# Reading a Charged Strand Beside a Greasy Helix: A Nanobody on TP53RK-Binding Protein

An arginine on a β-strand gives this site its character. It is a positive charge beside a largely hydrophobic surface, where the strand's phenylalanine lies near helix residues that are also apolar. The target is TP53RK-binding protein from Rhabditida, and the binder is a nanobody that reaches it with all three of its variable loops (CDRs). The structures and the effects of every swap were computed, from models and interface scores; none was measured in the laboratory.

Target sequence: MKSGTSRLFELLPDPYDISQRRFFRVCLFIDVKNAPELRQALVDGSVDAALIRPELVLEVFTLLAAANKAVHQAAHNRLSTRTLHSELLYSLSPDRNILEALLTFGIAEESRNLLVGIFDDESGEKMVEVAKKIDGKPVPMTILPQMADYERIKKIYKVKESEYNDETISDAIITRIATKDCI

Starting nanobody: QVQLQESGGGLVQAGGSLRVSCAASGRTSLIWRRAWFRQAPGKEREFLAAMDVILTTEYGDSVRGRFTISRDYAKNSVDLQLDGLRPEDTAVYYCAASRGRDLGLSAEDFDYWGQGTQVTVSS

This is the structural model for those sequences.
Amino acid sequence: MKSGTSRLFELLPDPYDISQRRFFRVCLFIDVKNAPELRQALVDGSVDAALIRPELVLEVFTLLAAANKAVHQAAHNRLSTRTLHSELLYSLSPDRNILEALLTFGIAEESRNLLVGIFDDESGEKMVEVAKKIDGKPVPMTILPQMADYERIKKIYKVKESEYNDETISDAIITRIATKDCI
Amino acid sequence: QVQLQESGGGLVQAGGSLRVSCAASGRTSLIWRRAWFRQAPGKEREFLAAMDVILTTEYGDSVRGRFTISRDYAKNSVDLQLDGLRPEDTAVYYCAASRGRDLGLSAEDFDYWGQGTQVTVSS
């Protein structure tokens, strides 16, 4: 896998506490042919990553907001799930049903596209190892919005008609992600 | 209708440090992401670092580990700390800002630009 295809982000969920900084590496794949094998690899632990359906992620900022929330929860010992990667999937969901969140946003048996997120992968070695197991083609992150299933996203997040333009739909989704655990 | 103004450039010896600042004024609520680029004579503008509204940062490979982007709340600025400077870091350093939430790293992906500040690193 070419290093220029994956993107490395540094998350800082508390601007006044730099010790909470975490690395988060992301790569987008298309033409994925082995989704069932990848799902099994999550179950048996041979893959330690967030394997996400990119069609349900409106844009990269949505993903980064969910990742930031997951890191914030970890920093305060308030994880709802067992791992930071599962917490990311949970954080993408607007509701509090963990199993439903994982089944909705996680890679499905029929998935042909895959968004991979890995925490603490500053060097990129973890992403390289995961990418070796993916029968698919890495592509630039900038195509992610073109893959969005807008109708399904609107339904999942219960987006109102007043929020349907490009700017307000993103804000509505981010708000629902950020405030989920405050209800 | 955003104005960006860089400051803090100057002359520094190799191995030295410098801090450049990017102040924003006008309709700053339009800004999703602020970034630093540089341009050496005869070269394309090079992405260095970006910070978005939730403080997520990204660095260019050539400067990772040496440069640090941060927010200065007192000045309402986004700053770039330049450490371990080398003569090849000599360039005009530009602040840029984006309204869009895409993650493009090319100069074309940014809507507003400052006039630049010169950083010169002597050997």
């Amino acid at each position: 896998m070419k290093s220029g295809t994956s993107r490395l982000f540094e998350l800082l969920p508390d601007p006044y506490d730099i010790s909470q900084r975490r690395f988060f590496r992301v790569c987008l794949f298309i033409d994925v042919k082995n989704a069932p094998e990848l799902r099994q690899a999550l179950v048996d632990g041979s893959v330690d990553a967030a394997l996400i359906r990119p069609e349900l992620v409106l844009e990269v900022f949505t993903l980064l907001a969910a990742a930031n929330k997951a890191v914030h929860q970890a920093a305060h010992n308030r994880l709802s799930t067992r791992t930071l990667h599962s917490e990311l999937l949970y954080s993408l969901s607007p509701d509090r049903n963990i199993l439903e969140a994982l089944l909705t946003f996680g890679i499905a048996e029929e998935s042909r596209n895959l968004l991979v997120g890995i925490f603490d992968d500053e060097s990129g070695e973890k992403m390289v190892e995961v990418a070796k197991k993916i029968d698919g083609k890495p592509v630039p992150m900038t195509i992610l919005p073109q893959m969005a299933d807008y109708e399904r996203i609107k339904k999942i997040y219960k987006v109102k008609e007043s929020e349907y333009n490009d700017e307000t739909i993103s804000d509505a989704i981010i708000t629902r992600i950020a405030t989920k655990d405050c209800i | 209708q955003v104005q960006l103004q860089e400051s803090g450039g100057g002359l520094v010896q190799a191995g030295g440090s410098l801090r450049v600042s990017c102040a924003a004024s006008g309709r700053t609520s339009l800004i999703w992401r602020r970034a630093w680029f540089r341009q050496a004579p005869g070269k394309e503008r090079e992405f260095l670092a970006a910070m978005d509204v939730i403080l997520t940062t990204e660095y260019g490979d050539s400067v990772r580990g040496r440069f640090t982007i941060s927010r200065d709340y007192a000045k309402n600025s986004v700053d770039l700390q330049l450490d371990g400077l080398r003569p090849e870091d000599t360039a005009v350093y530009y602040c840029a800002a984006s309204r869009g939430r895409d993650l493009g790293l090319s100069a074309e992906d940014f809507d507003y630009w400052g006039q630049g500040t010169q950083v010169t690193v002597s050997s």

Residues are numbered sequentially along each chain, not by an antibody scheme. The strand arginine is the target's Arg7, its phenylalanine neighbour is Phe9, and the helix contributes Val60, Phe61, Leu64 and Ala65. The binder's Glu58 forms a salt bridge with Arg7, while its CDR3 residue Arg101 reaches Ser170 and Asp171 on the target. Each mutant below is compared with the reference, meaning the best design so far. The reference begins as the starting nanobody and changes only when a mutant is predicted to bind better.

## CDR2 across helix and strand

The first mutant carries I54V, in CDR2. The I54V variant is thought to leave this binder far less able to bind the target. In the reference, Ile54 nestles against the target's Phe61, Leu64 and Ala65. With valine, the modelling no longer settles on a dependable placement. Valine is just as hydrophobic in kind but smaller, so it may fill this helix surface less well. The reference keeps Ile54.

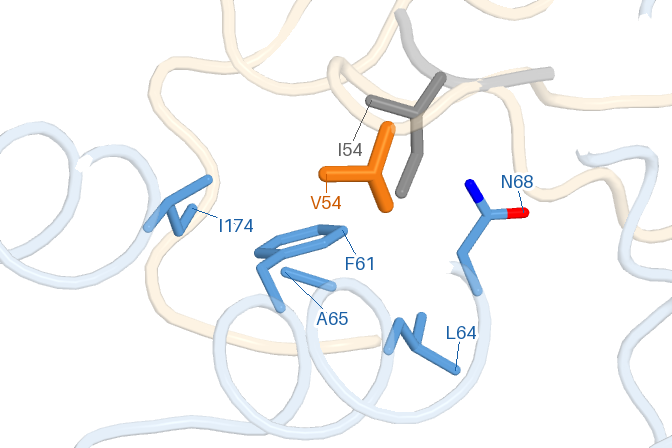
Close-up of I54V, with the old side chain in gray, the new one in orange and target residues including Phe61, Leu64 and Ala65 in blue. Dashes in these pictures mark polar contacts in a single prediction; the text follows the consensus of the predictions, so the two can differ.

The next mutant is E58Y, further along CDR2. With E58Y, predicted binding comes out far weaker than for the reference. Glu58 pairs its negative charge with the target's Arg7 and also lies against Phe9. Tyrosine could offer an aromatic surface to both, but it has no charge to answer the arginine, which is the likely reason the complex is no longer modelled with confidence. Glu58 stays.

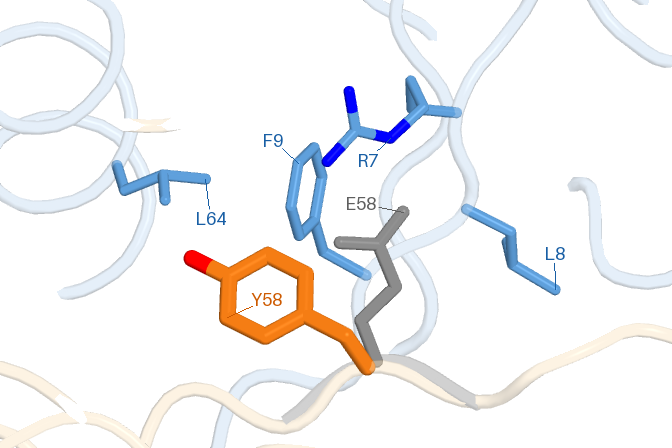
Close-up of E58Y, laid onto the earlier design's pose, with the target's Arg7, Leu8, Phe9 and Leu64.

## The tip of CDR3

L103F changes a CDR3 residue that faces both strand and helix. If the binder is given L103F, it will likely bind the target better. Leu103 makes a hydrogen bond to Arg7 through its backbone, while its side chain meets Phe9 and Val60. Phenylalanine keeps all of this and adds Phe61 and Leu64, though Glu58 no longer packs against Arg7. The larger aromatic side chain probably covers more of the apolar surface. L103F is carried forward into the reference.

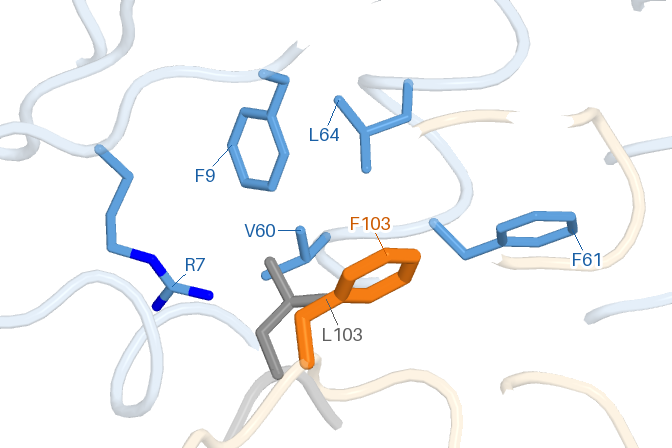
Close-up of L103F with the target's Arg7, Phe9, Val60, Phe61 and Leu64.

Two residues along the same loop, L105P is the next swap. L105P is probably far looser than the reference. Leu105 rests against the target's Arg7, and with proline in its place no trustworthy pose emerges. Proline is smaller and more rigid, so it may not be able to cover the arginine in the same way. Leu105 remains.

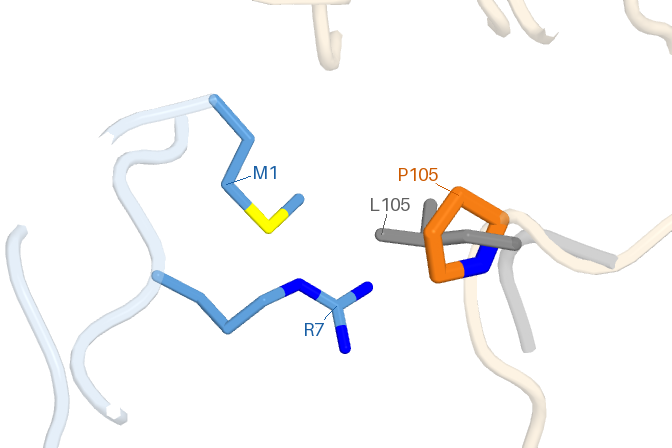
Close-up of L105P, laid onto the earlier design's pose, with the target's Met1 and Arg7.

The same position is then given threonine, as L105T. Our model suggests that L105T strongly hinders recognition of the target. Here the side chain is placed, but it only grazes Arg7 where leucine had packed against it. Threonine is smaller and more polar than leucine, which probably accounts for the thinner contact. The reference is unchanged.

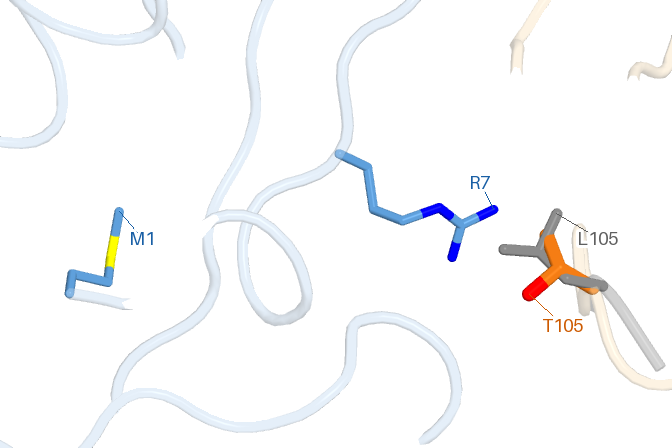
Close-up of L105T with the target's Met1 and Arg7.

F103D returns to the position now held by phenylalanine. Within the binder, the F103D change is predicted to decrease affinity for the target sharply. Phe103 sits among Phe9, Val60, Phe61 and Leu64, with Arg7 close by. An aspartate might seem a natural partner for that arginine, yet the mutant has no reliable modelled pose. The likely cost is a charge placed among apolar side chains. Phe103 stays.

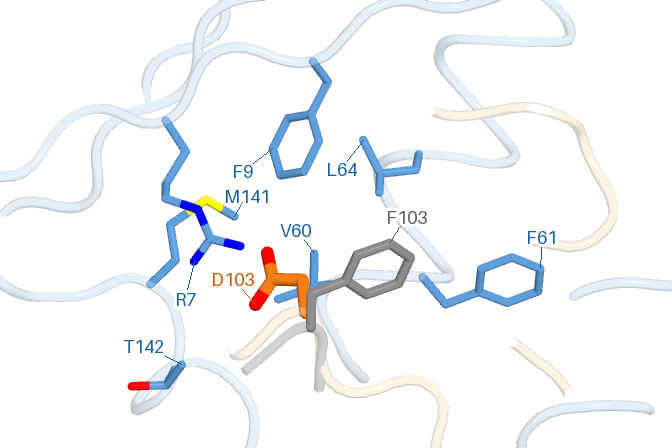
Close-up of F103D, laid onto the earlier design's pose, with target residues including Arg7, Phe9, Val60, Phe61 and Leu64.

## The far end of CDR2

Y59Q alters the residue next to Glu58. The Y59Q variant is thought to leave this binder less able to bind the target, though the drop is not among the largest. Tyr59 packs against the target's Glu10, whereas glutamine holds no lasting contact there. Glutamine can form hydrogen bonds but lacks the broad aromatic ring, and that ring may be what covers Glu10. The reference retains Tyr59.

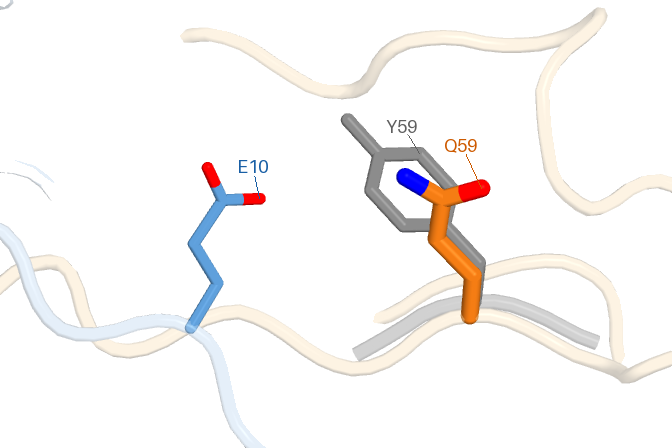
Close-up of Y59Q with the target's Glu10.

## CDR3 between the apolar patch and the acidic edge

F103R tests the opposite charge at position 103. With F103R, predicted binding comes out far weaker than for the reference. Phenylalanine's contacts with Phe9, Val60, Phe61 and Leu64 are replaced by an uncertain placement. Arginine is long enough to offer some hydrophobic surface, but it brings a positive charge to an apolar patch that also lies near Arg7. That is a plausible reason for the loss. Phe103 is kept.

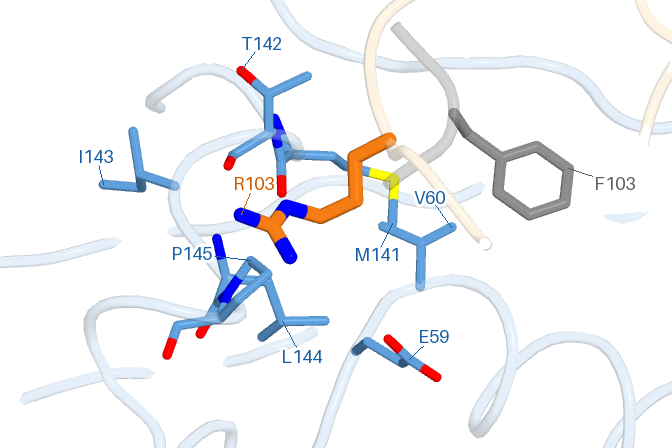
Close-up of F103R, laid onto the earlier design's pose, with target residues including Glu59, Val60, Met141 and Thr142.

R101N moves to the other side of CDR3. If the binder is given R101N, it will likely bind the target much worse. Arg101 forms a salt bridge with the target's Asp171, hydrogen-bonds to Ser170 and packs against Glu59. Asparagine is polar but shorter and uncharged, so it cannot replace the salt bridge, and the modelled complex loses its certainty. Arg101 stays.

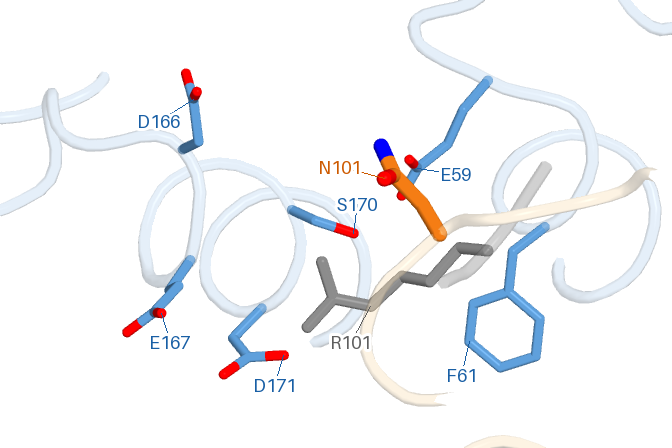
Close-up of R101N, laid onto the earlier design's pose, with target residues including Glu59, Phe61, Ser170 and Asp171.

## CDR2 revisited

L55G strips a CDR2 side chain back to hydrogen. L55G is probably far looser than the reference. Leu55 packs against the target's Pro15, while glycine makes only faint contact with Glu10 and Leu12. Nearby, the binder's Asp52 now meets Phe61 and Ile54 meets Leu64, but these gains do not appear to compensate. The missing hydrophobic side chain is the simplest explanation. Leu55 is retained.

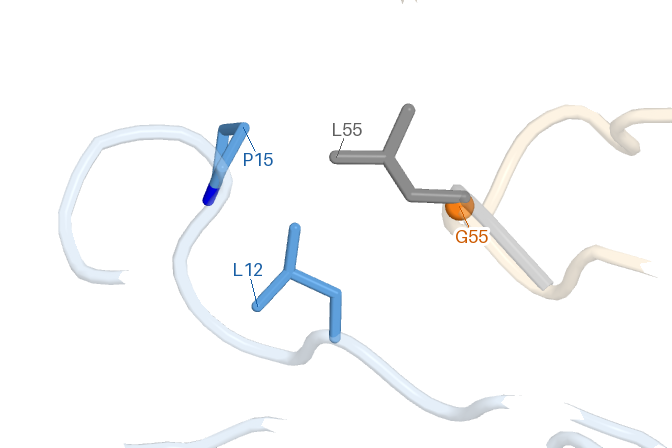
Close-up of L55G with the target's Leu12 and Pro15.

I54V now appears again, this time alongside Phe103. Our model suggests that I54V strongly hinders recognition of the target in this setting too. Ile54 had been touching Phe61 and Ala65; valine finds no stable partner, and the neighbouring Thr56 loses its contact with Leu11. As before, the smaller side chain may simply reach too little of the helix. The reference still carries Ile54.

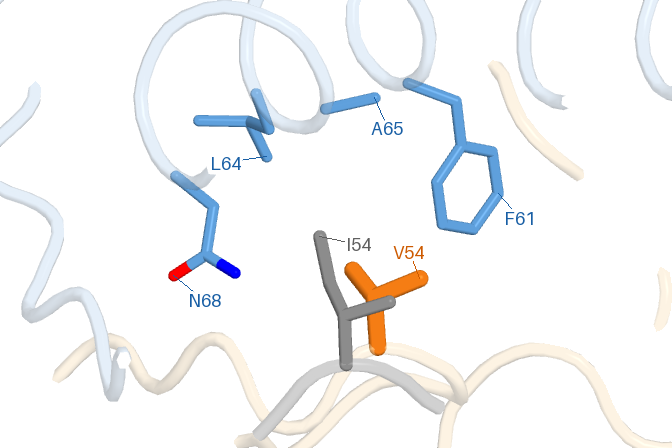
Close-up of I54V with the target's Phe61, Leu64, Ala65 and Asn68.

## CDR1 over the helix

W32F exchanges one aromatic residue for another in CDR1. Within the binder, the W32F change is predicted to increase affinity for the target. Tryptophan packs against Phe61, and so does phenylalanine. The listed contact is therefore the same before and after, and does not explain the gain. It shows only that the smaller ring is enough to keep this aromatic pairing. W32F joins L103F in the reference.

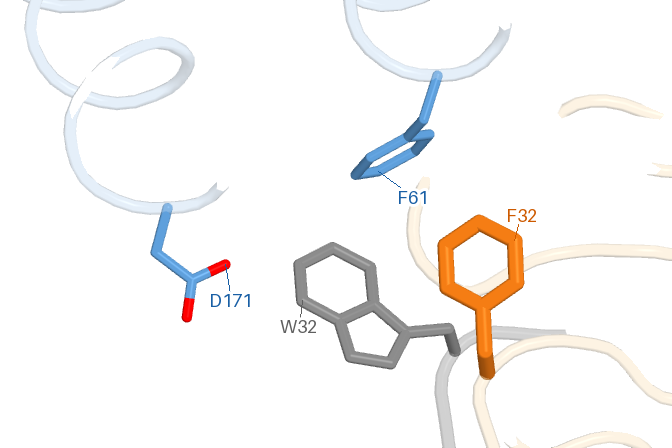
Close-up of W32F with the target's Phe61 and Asp171.

R33Y changes the adjacent residue. The R33Y variant is thought to leave this binder far less able to bind the target. Arg33 lies near the target's Arg7, a pairing of like charges that looks unfavourable, so removing one of them might seem helpful. Instead, the model with tyrosine has no well-defined pose. The contacts do not say why. Arg33 stays.

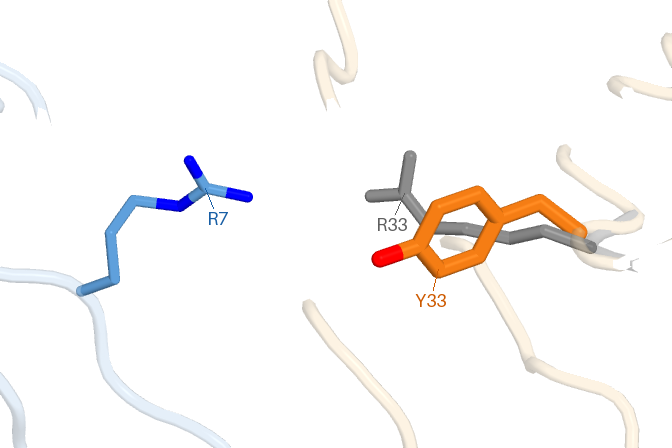
Close-up of R33Y, laid onto the earlier design's pose, with the target's Arg7.

## Two charged residues at the helix

D52G removes an acidic side chain from CDR2. With D52G, predicted binding comes out far weaker than for the reference. Asp52 has only a slight touch on Phe61 and Leu64, yet glycine leaves the pose unresolved. So small a contact cannot account for so large a loss, and the cause remains open. Asp52 is kept.

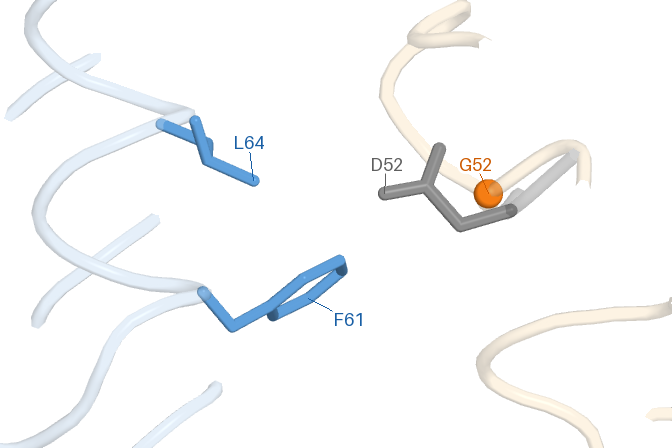
Close-up of D52G with the target's Phe61 and Leu64.

R101Y brings an aromatic residue to the position where asparagine was tried. If the binder is given R101Y, it will likely bind the target much worse. In the current reference, Arg101 forms salt bridges with both Glu59 and Asp171, hydrogen-bonds to Ser170 and packs against Phe61. Tyrosine might have kept the Phe61 contact, but it carries no positive charge for the two acids, and the pose is again lost. Arg101 remains.

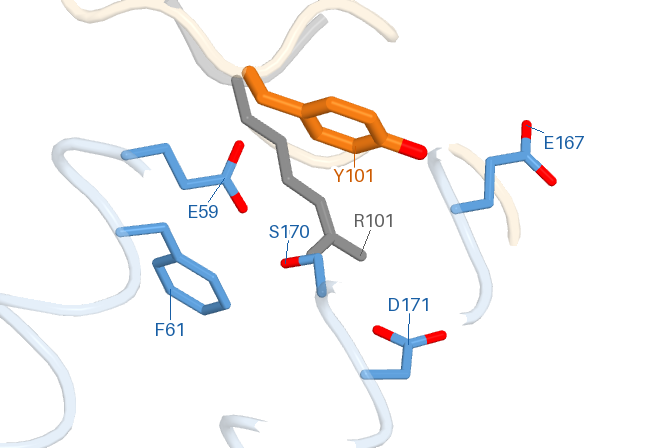
Close-up of R101Y, laid onto the earlier design's pose, with target residues including Glu59, Phe61, Ser170 and Asp171.

## The resulting complex

The best design carries L103F/W32F and is predicted to bind far better than the starting nanobody, with a confidently modelled interface.

Final nanobody: QVQLQESGGGLVQAGGSLRVSCAASGRTSLIFRRAWFRQAPGKEREFLAAMDVILTTEYGDSVRGRFTISRDYAKNSVDLQLDGLRPEDTAVYYCAASRGRDFGLSAEDFDYWGQGTQVTVSS

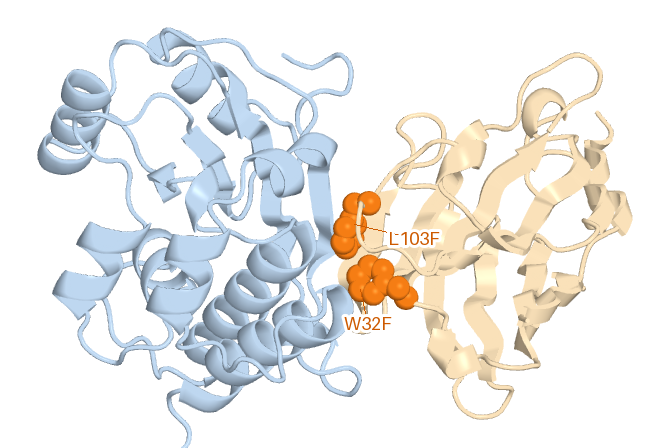
The whole final complex, with the target in pale blue, the binder in pale orange and the side chains that differ from the start as orange spheres.

## What this target wants from a binder

The predictions favor a binder that treats the site as an apolar centre with charged edges. Over Phe9, Val60, Phe61 and Leu64, position 103 wants a large hydrophobic side chain: phenylalanine is favored over leucine, and either charge is to be avoided. Position 54 wants isoleucine, since even valine falls short in two settings. Leucine suits positions 55 and 105, where the smaller replacements tried fare badly.

At the edges, charge should be matched. Position 58 wants an acid for Arg7, and position 101 wants arginine for Glu59 and Asp171; neutral replacements at both are predicted to be costly. Aromatic residues suit position 32, facing Phe61, and position 59, beside Glu10, although only glutamine was tried at the latter.

Arg33 and Asp52 are best left alone, but with less understanding: each was tested by a single swap, and their contacts do not explain the predicted losses. They are a reminder that a residue with a poor or minor contact is not necessarily free to change.